Substitutions in a minibinder against MraZ

The target was the transcriptional regulator MraZ from Bacillota.

Target sequence: MFTGEYIHSFDNKGRVIIPSKFRDELGEVFYIGKGLDKCLFVYPIQTWEEFVGKLKNLSTFNKEERFFLRQFISGFTECSFDKQGRLLVPPNLREFSNLNEDVAIIGVIDKIEIWNKENWEAYSNSEEFDFDSIAEKMSDLGIGL

Starting binder sequence: SEAERRERVALGVLGSIRGFAREALEGLRRGDYTPEEKAELRERLQQKAIIALMAFLYARKPSAYRALMETLDVMIRTYRLAQ

The predicted pose of the binder on its target:
Amino acid sequence: MFTGEYIHSFDNKGRVIIPSKFRDELGEVFYIGKGLDKCLFVYPIQTWEEFVGKLKNLSTFNKEERFFLRQFISGFTECSFDKQGRLLVPPNLREFSNLNEDVAIIGVIDKIEIWNKENWEAYSNSEEFDFDSIAEKMSDLGIGL
Amino acid sequence: SEAERRERVALGVLGSIRGFAREALEGLRRGDYTPEEKAELRERLQQKAIIALMAFLYARKPSAYRALMETLDVMIRTYRLAQ
């Protein structure tokens, strides 16, 4: 389980150190992709595979749902840490998320989010959404978040 | 704008899922489901709930949040009746 907020530097080669607590839970290989609000989502490989596995029969979804799923999933790629525990963020993901000097690394239960620090602060100050309530409702549907 | 486009897409997806859940709920209340159909419905509800969450996150707007919460509430009622 991932929890907490960490601020780290994003270097000129596109790398960021991920907190050791998070690295231990991510494992050696994981998935990174475009988040839904100009951030990046980072999933452990097992979590990603379970998520995709729940969606494997796309024929049970309508046209709009299938299109939405394909757009989201196709943006993810496999990634790993270097020897210093740094994550090299792919260039297209850096551009998408506007990553620069400082990044916020946020634990969100079963995944990590990587944000431009200023964007995260702006988002956090305007937050009106009760994610704990969302997680509780998903659990009532038998879905662990 | 892109934010308005994302909002429209999210609300459309959420509305579709909410409609699915409401129809299933009414069918369950009428006794229209066999035990096997109930099991299939529970699995479909779980899949659609994941999509509903992703649709909200795609837009991340107060309107999409309200739609998500309404959709999940109907889905929970349907899921429980399908037990």

All structures and changes in binding described here were predicted by computation, and none was measured.

Step 1. The binder substitutions Q46->K and L72->V were predicted to leave binding about as tight as before. On helix 2, K46 kept touching target I143 but lost the glutamine's hydrogen bond to the backbone of target L141. On helix 3, the shorter V72 retained target K137 and let go of M138. These losses seemed tolerable, and the starting design remained the baseline.

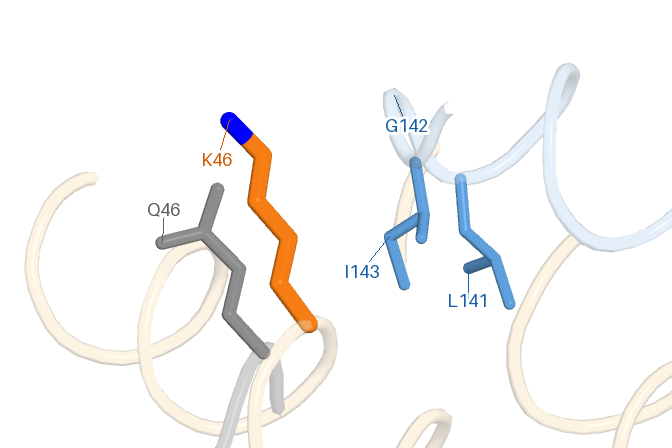
Q46->K beside target L141, G142 and I143, with the old side chain in gray, the new one in orange and target residues in blue. Only one of the repeated predictions is pictured each time, with dashes for its possible hydrogen bonds; some don't hold up in repeat predictions, and the text doesn't count them.

Step 2. With I51->H and L53->Y, both on helix 2, the modelled interaction was favoured. H51 kept the isoleucine's contacts with target F61 and L69 and added E65 and F68, while Y53 reached target I134 as well as M138 and L145. The rings plausibly covered more surface, though neither could be credited alone. Both entered the baseline.

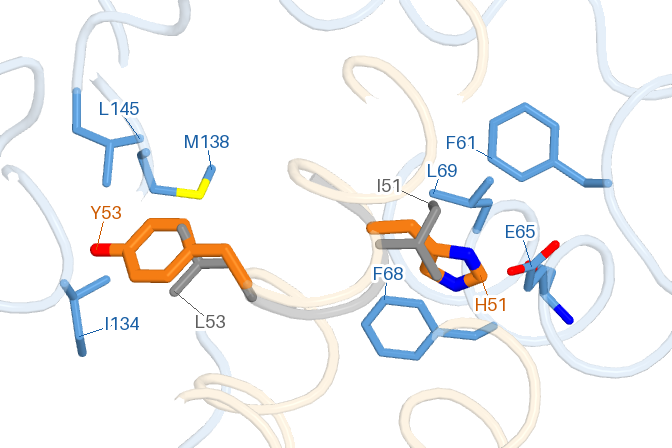
I51->H and L53->Y with target F61, E65, F68, L69, I134, M138 and L145.

Step 3. The variant carrying S16->A, I50->S and L57->G was expected to bind less tightly than the baseline. On helix 1, A16 touched target N62 without the serine's hydrogen bond. On helix 2, S50 lost the isoleucine's packing against target F51 and K54, and G57 only grazed target L36 and D37, where leucine had rested on L36 and F131. Trimming these side chains probably left the interface underfilled.

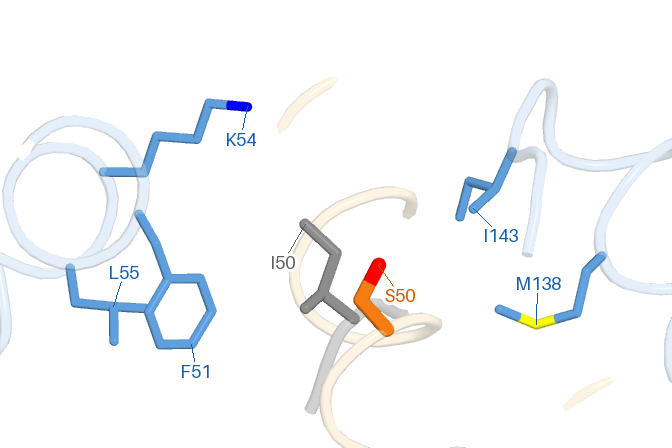
I50->S among target F51, K54, L55, M138 and I143.

Step 4. R60->E and Y79->L left the binder with weaker predicted binding. In the loop after helix 2, R60 had formed salt bridges with target D37 and E113 and a hydrogen bond to Y123. Glutamate lost these and put a negative charge near target D37. That looked the likelier cause, since L79 on helix 3 still met target L141 as the tyrosine had.

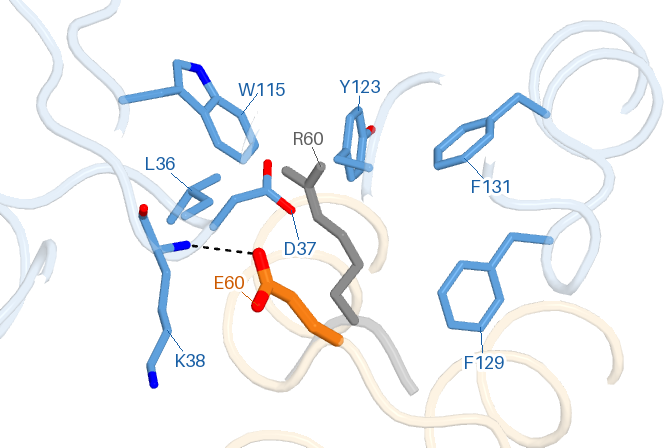
R60->E near target D37, Y123, F129 and F131.

Step 5. Under Q46->K, L57->G and Y79->R, the computed interaction was disfavoured. K46 lost the hydrogen bond to the backbone of target L141, although R79 gained one to the backbone of target D140. G57 again gave up packing against target L36 and F131. Since K46 had been tolerated in step 1, suspicion fell on the glycine, without clearing R79.

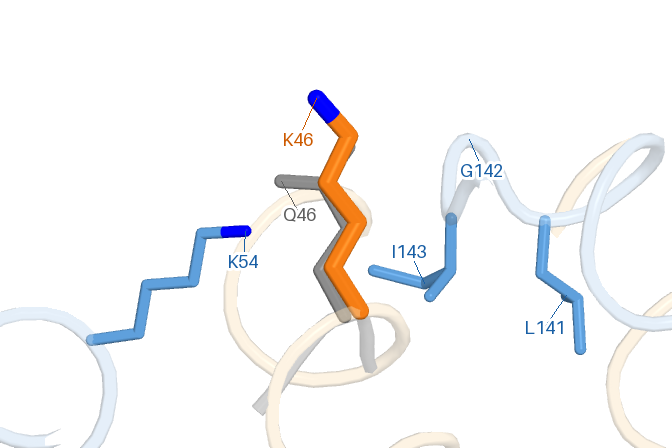
Q46->K with target K54, L141, G142 and I143.

Step 6. The I51->H and L53->Y positions were changed again, in a variant with H51->F, Y53->I and K61->F that was predicted to bind far less tightly than the baseline. F51 traded target E65 for L55, and I53 kept only target M138, losing I134 and L145. Loop position 61 scarcely reached target F129 before or after, but binder R60 and P62 lost their packing against it. The damage could not be assigned to one substitution.

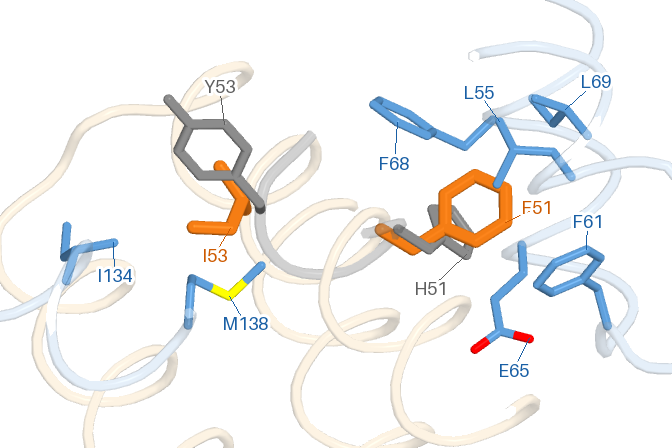
H51->F and Y53->I among target L55, F61, E65, F68, L69, I134 and M138.

Step 7. K48->R, F56->L and R80->E weakened the predicted binding. On helix 2, R48 preserved the salt bridge to target E65 but lost the hydrogen bond to the backbone of T60. L56 held only target F129, where the larger phenylalanine had also covered F131 and I134. On helix 3, E80 forfeited the salt bridge to target D140. Any of these could have contributed.

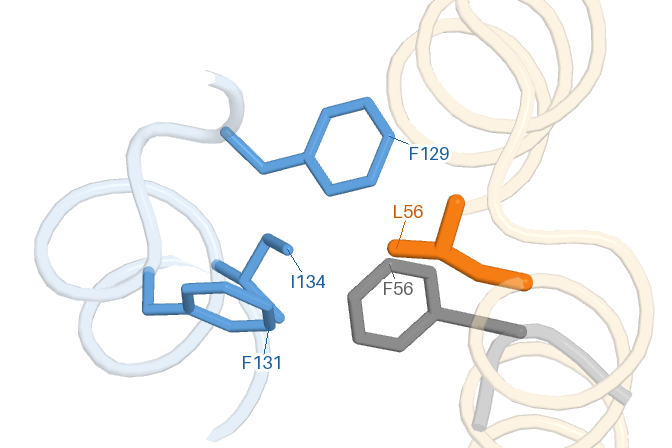
F56->L beside target F129, F131 and I134.

Step 8. With R44->V and L57->R on helix 2, the modelled interaction was favoured. V44 settled against target T60, which the arginine had only brushed. R57 lost target F131 but kept L36 and formed salt bridges with D37 and E113, despite the nearby positive charge of K111. Arginine seemed well suited here, offering an aliphatic stem to the leucine and a charged tip to the acids. Both substitutions were carried forward.

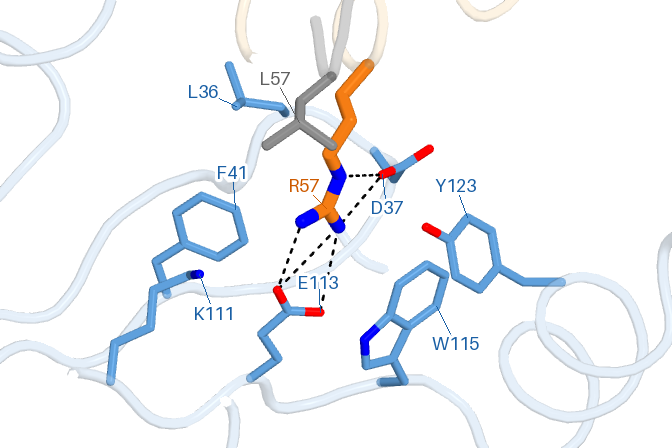
L57->R among target L36, D37, F41, K111 and E113.

Step 9. The K48->R, M54->W and I76->E variant was expected to bind far less tightly than the new baseline. R48 kept the lysine's polar bonds this time. M54, on helix 2, had sat among target L36, F51, F68, L69 and F72, and the bulky tryptophan lost F72. On helix 3, E76 abandoned target K137 and L141 and brought its charge close to D140. Poor fit and repulsion were both plausible causes.

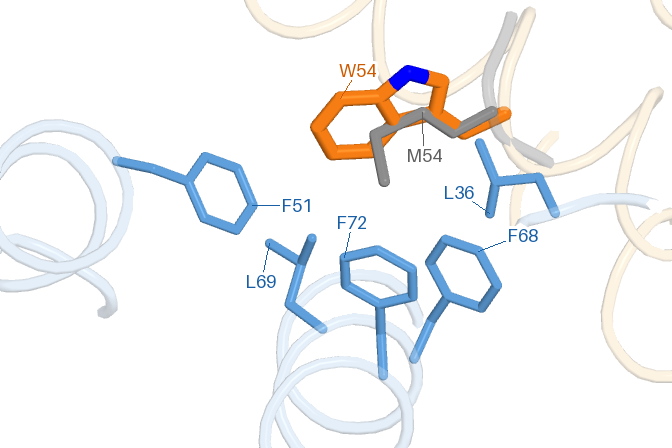
M54->W among target L36, F51, F68, L69 and F72.

Step 10. Y53->Q, A64->V and I76->V left the binder with tighter predicted binding. Q53 lay against target M138 instead of I134 and L145. On helix 3, position 64 made no lasting contact either way, and V76 kept target K137, D140 and L141. Elsewhere, binder Q46 gained a hydrogen bond to the backbone of target G142, Q47 reached target F61, and R57 reached target F41. The contacts at the substituted positions did not explain the gain. All three joined the baseline.

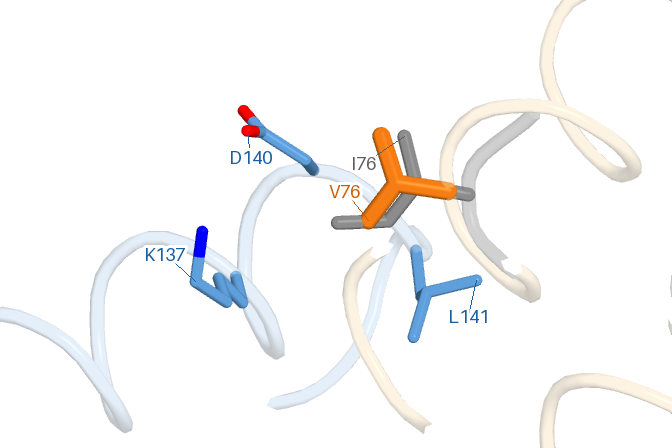
I76->V beside target K137, D140 and L141.

Step 11. Under V13->I, Q46->H and R57->S, the computed interaction was strongly disfavoured. On helix 1, I13 met target E65 in place of E64 and F68, and H46 lost the hydrogen bonds to the backbone of target L141 and G142. S57 hydrogen-bonded to target K111 but could not replace the salt bridges to D37 and E113, probably a major part of the cost.

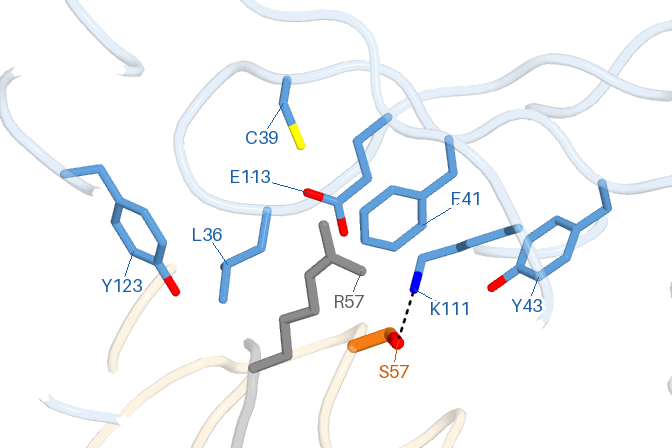
R57->S near target L36, F41, K111 and E113.

Step 12. The V76->T and R80->E variant was predicted to bind less tightly than the baseline. T76, similar in shape to valine but more polar, kept target D140 and L141 and lost K137. E80 again had no stable partner, where arginine had paired with target D140. Together with step 7, this suggested that the end of helix 3 benefited from a positive charge.

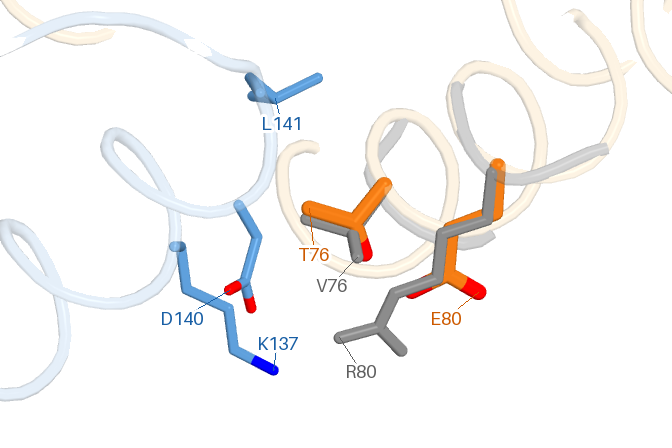
V76->T and R80->E with target K137, D140 and L141.

Step 13. M54->A and R57->L made the predicted binding far weaker. A54 no longer reached target L36, F68, L69 or F72, and L57 lost the salt bridges to target D37 and E113, merely skimming F131. The binder shifted, bringing its L11 against target T3 and I109 and its R18 into a salt bridge with target D110. Positions 54 and 57 had apparently helped to anchor the original pose.

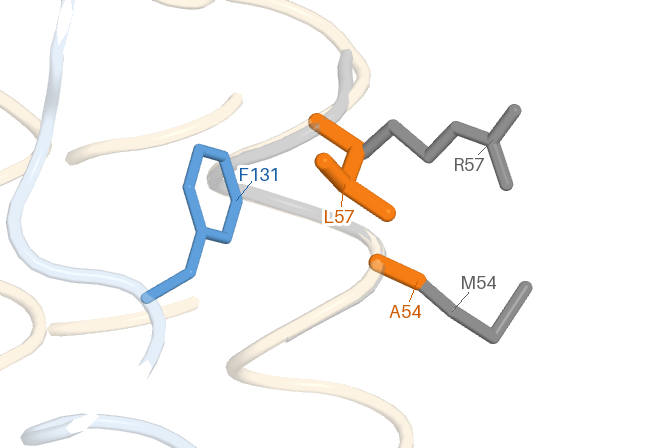
R57->L and M54->A with target F131, the old binder superposed on the new pose.

Step 14. With Q46->K and R57->G, the modelled interaction was strongly disfavoured. K46 touched target G142 and I143 without the glutamine's backbone hydrogen bonds. Glycine, having no side chain, lost the salt bridges to target D37 and E113 and the contact with F41. The earlier tolerance of K46 pointed to position 57 as the larger loss.

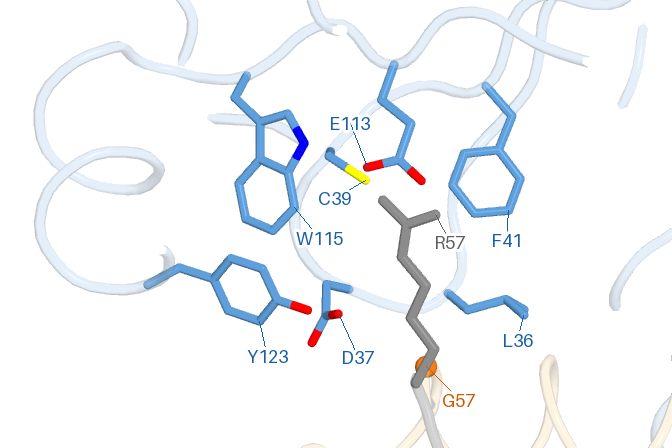
R57->G among target L36, D37, F41 and E113.

Step 15. The I50->S, R57->Y and R60->Q variant was expected to bind far less tightly than the baseline. Position 50 only brushed target M138 and I143 with either residue. Y57 rested on target F131 instead of pairing with the acids, Q60 lost the arginine's packing against target Y123 and F131, and the pose shifted. Bulk without charge seemed a poor replacement for these arginines.

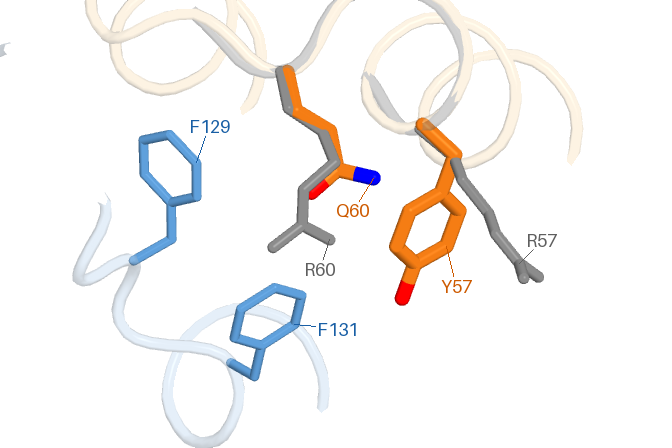
R57->Y and R60->Q with target F129 and F131, the old binder superposed on the new pose.

Step 16. M54->S and R57->L left the binder with far weaker predicted binding. The small, polar S54 made no lasting contact with the target's hydrophobic cluster, and L57 lost target D37 and E113 while just grazing F131. This echoed step 13, and again the two losses could not be separated.

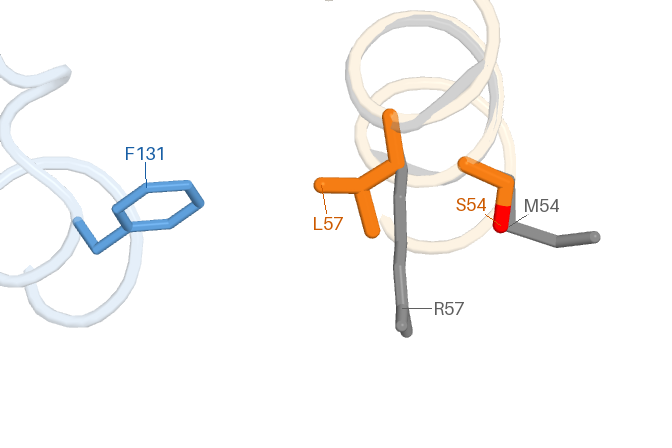
R57->L and M54->S with target F131, the old binder overlaid on the new pose.

Step 17. Under E23->R and R57->L, the computed interaction was strongly disfavoured. Position 23 on helix 1 had no stable contact before or after. L57 stayed near target L36, D37 and E113, but only loosely and without salt bridges, and renewed packing of binder I50 against target F51 and K54 did not compensate. With M54 intact, this was the clearest evidence for R57, although a long-range effect of the charge reversal at 23 remained possible.

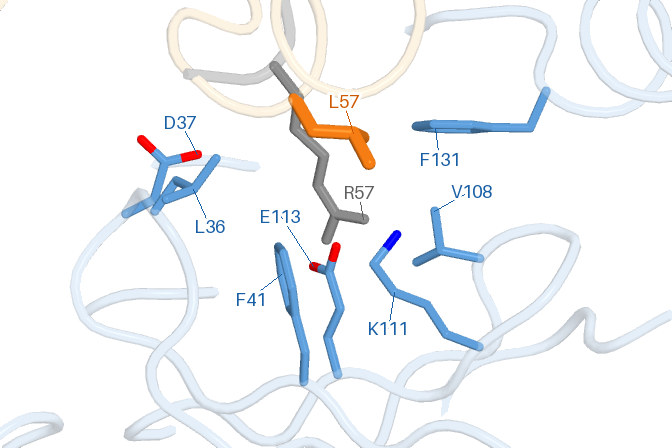
R57->L among target L36, D37, F41, K111, E113 and F131.

Step 18. The K48->T and Y58->M variant was predicted to bind far less tightly than the baseline. On helix 2, K48 had bonded to the backbone of target T60 and paired with E65, while Y58 had lain against target L36 and F68. The variant could not be placed reliably on the target, so its contacts were unknown. Losing the charge, the ring or both may have been responsible.

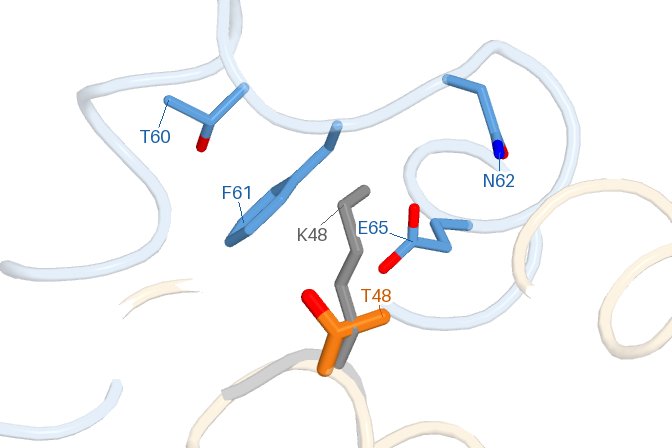
K48->T near target T60, F61, N62 and E65, the variant superposed on the earlier design's pose.

The best design was the baseline from step 10, predicted to bind far more tightly than the start. Its net substitutions were R44->V, I51->H, L53->Q, L57->R, A64->V and I76->V.

Final binder sequence: SEAERRERVALGVLGSIRGFAREALEGLRRGDYTPEEKAELREVLQQKAIHAQMAFRYARKPSVYRALMETLDVMVRTYRLAQ

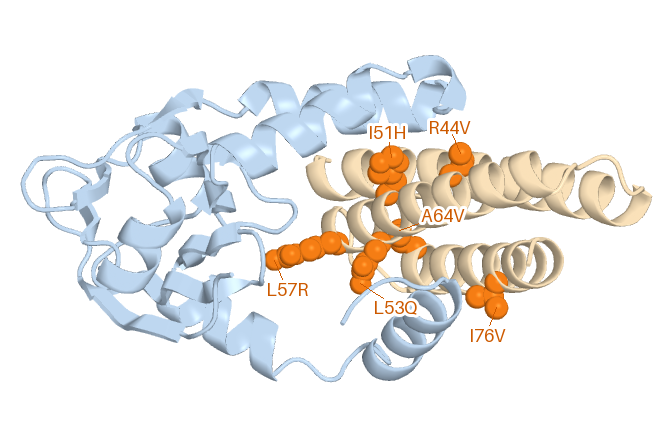
The final complex, with the target in pale blue, the binder in pale orange and side chains that differ from the start as orange spheres.

Overall, the predictions favoured a hydrophobic centre on binder helix 2, flanked by positive charges facing the target's acids. The best-supported preference was arginine at 57, lying along target L36 and F41 and pairing with D37 and E113. Every variant that replaced it fared far worse. Methionine at 54 appeared to suit the cluster of target L36, F68, L69 and F72 better than smaller or bulkier residues, though it was never changed alone. Around these, the favoured design had K48 and the polar ring of H51 engaging target E65, aromatic F56 against target F129 and I134, and Y58 against target L36 and F68. Position 53 did not need a ring, since glutamine served beside target M138.

On helix 3, the predictions favoured a nonpolar residue at 76, against target K137 and L141, and arginine at 80 opposite target D140. They argued against acidic side chains at binder positions 60, 76 and 80, near target D37 or D140, and against shrinking the side chains at 54, 56 and 57. Because substitutions always came in groups, each of these preferences remained an inference.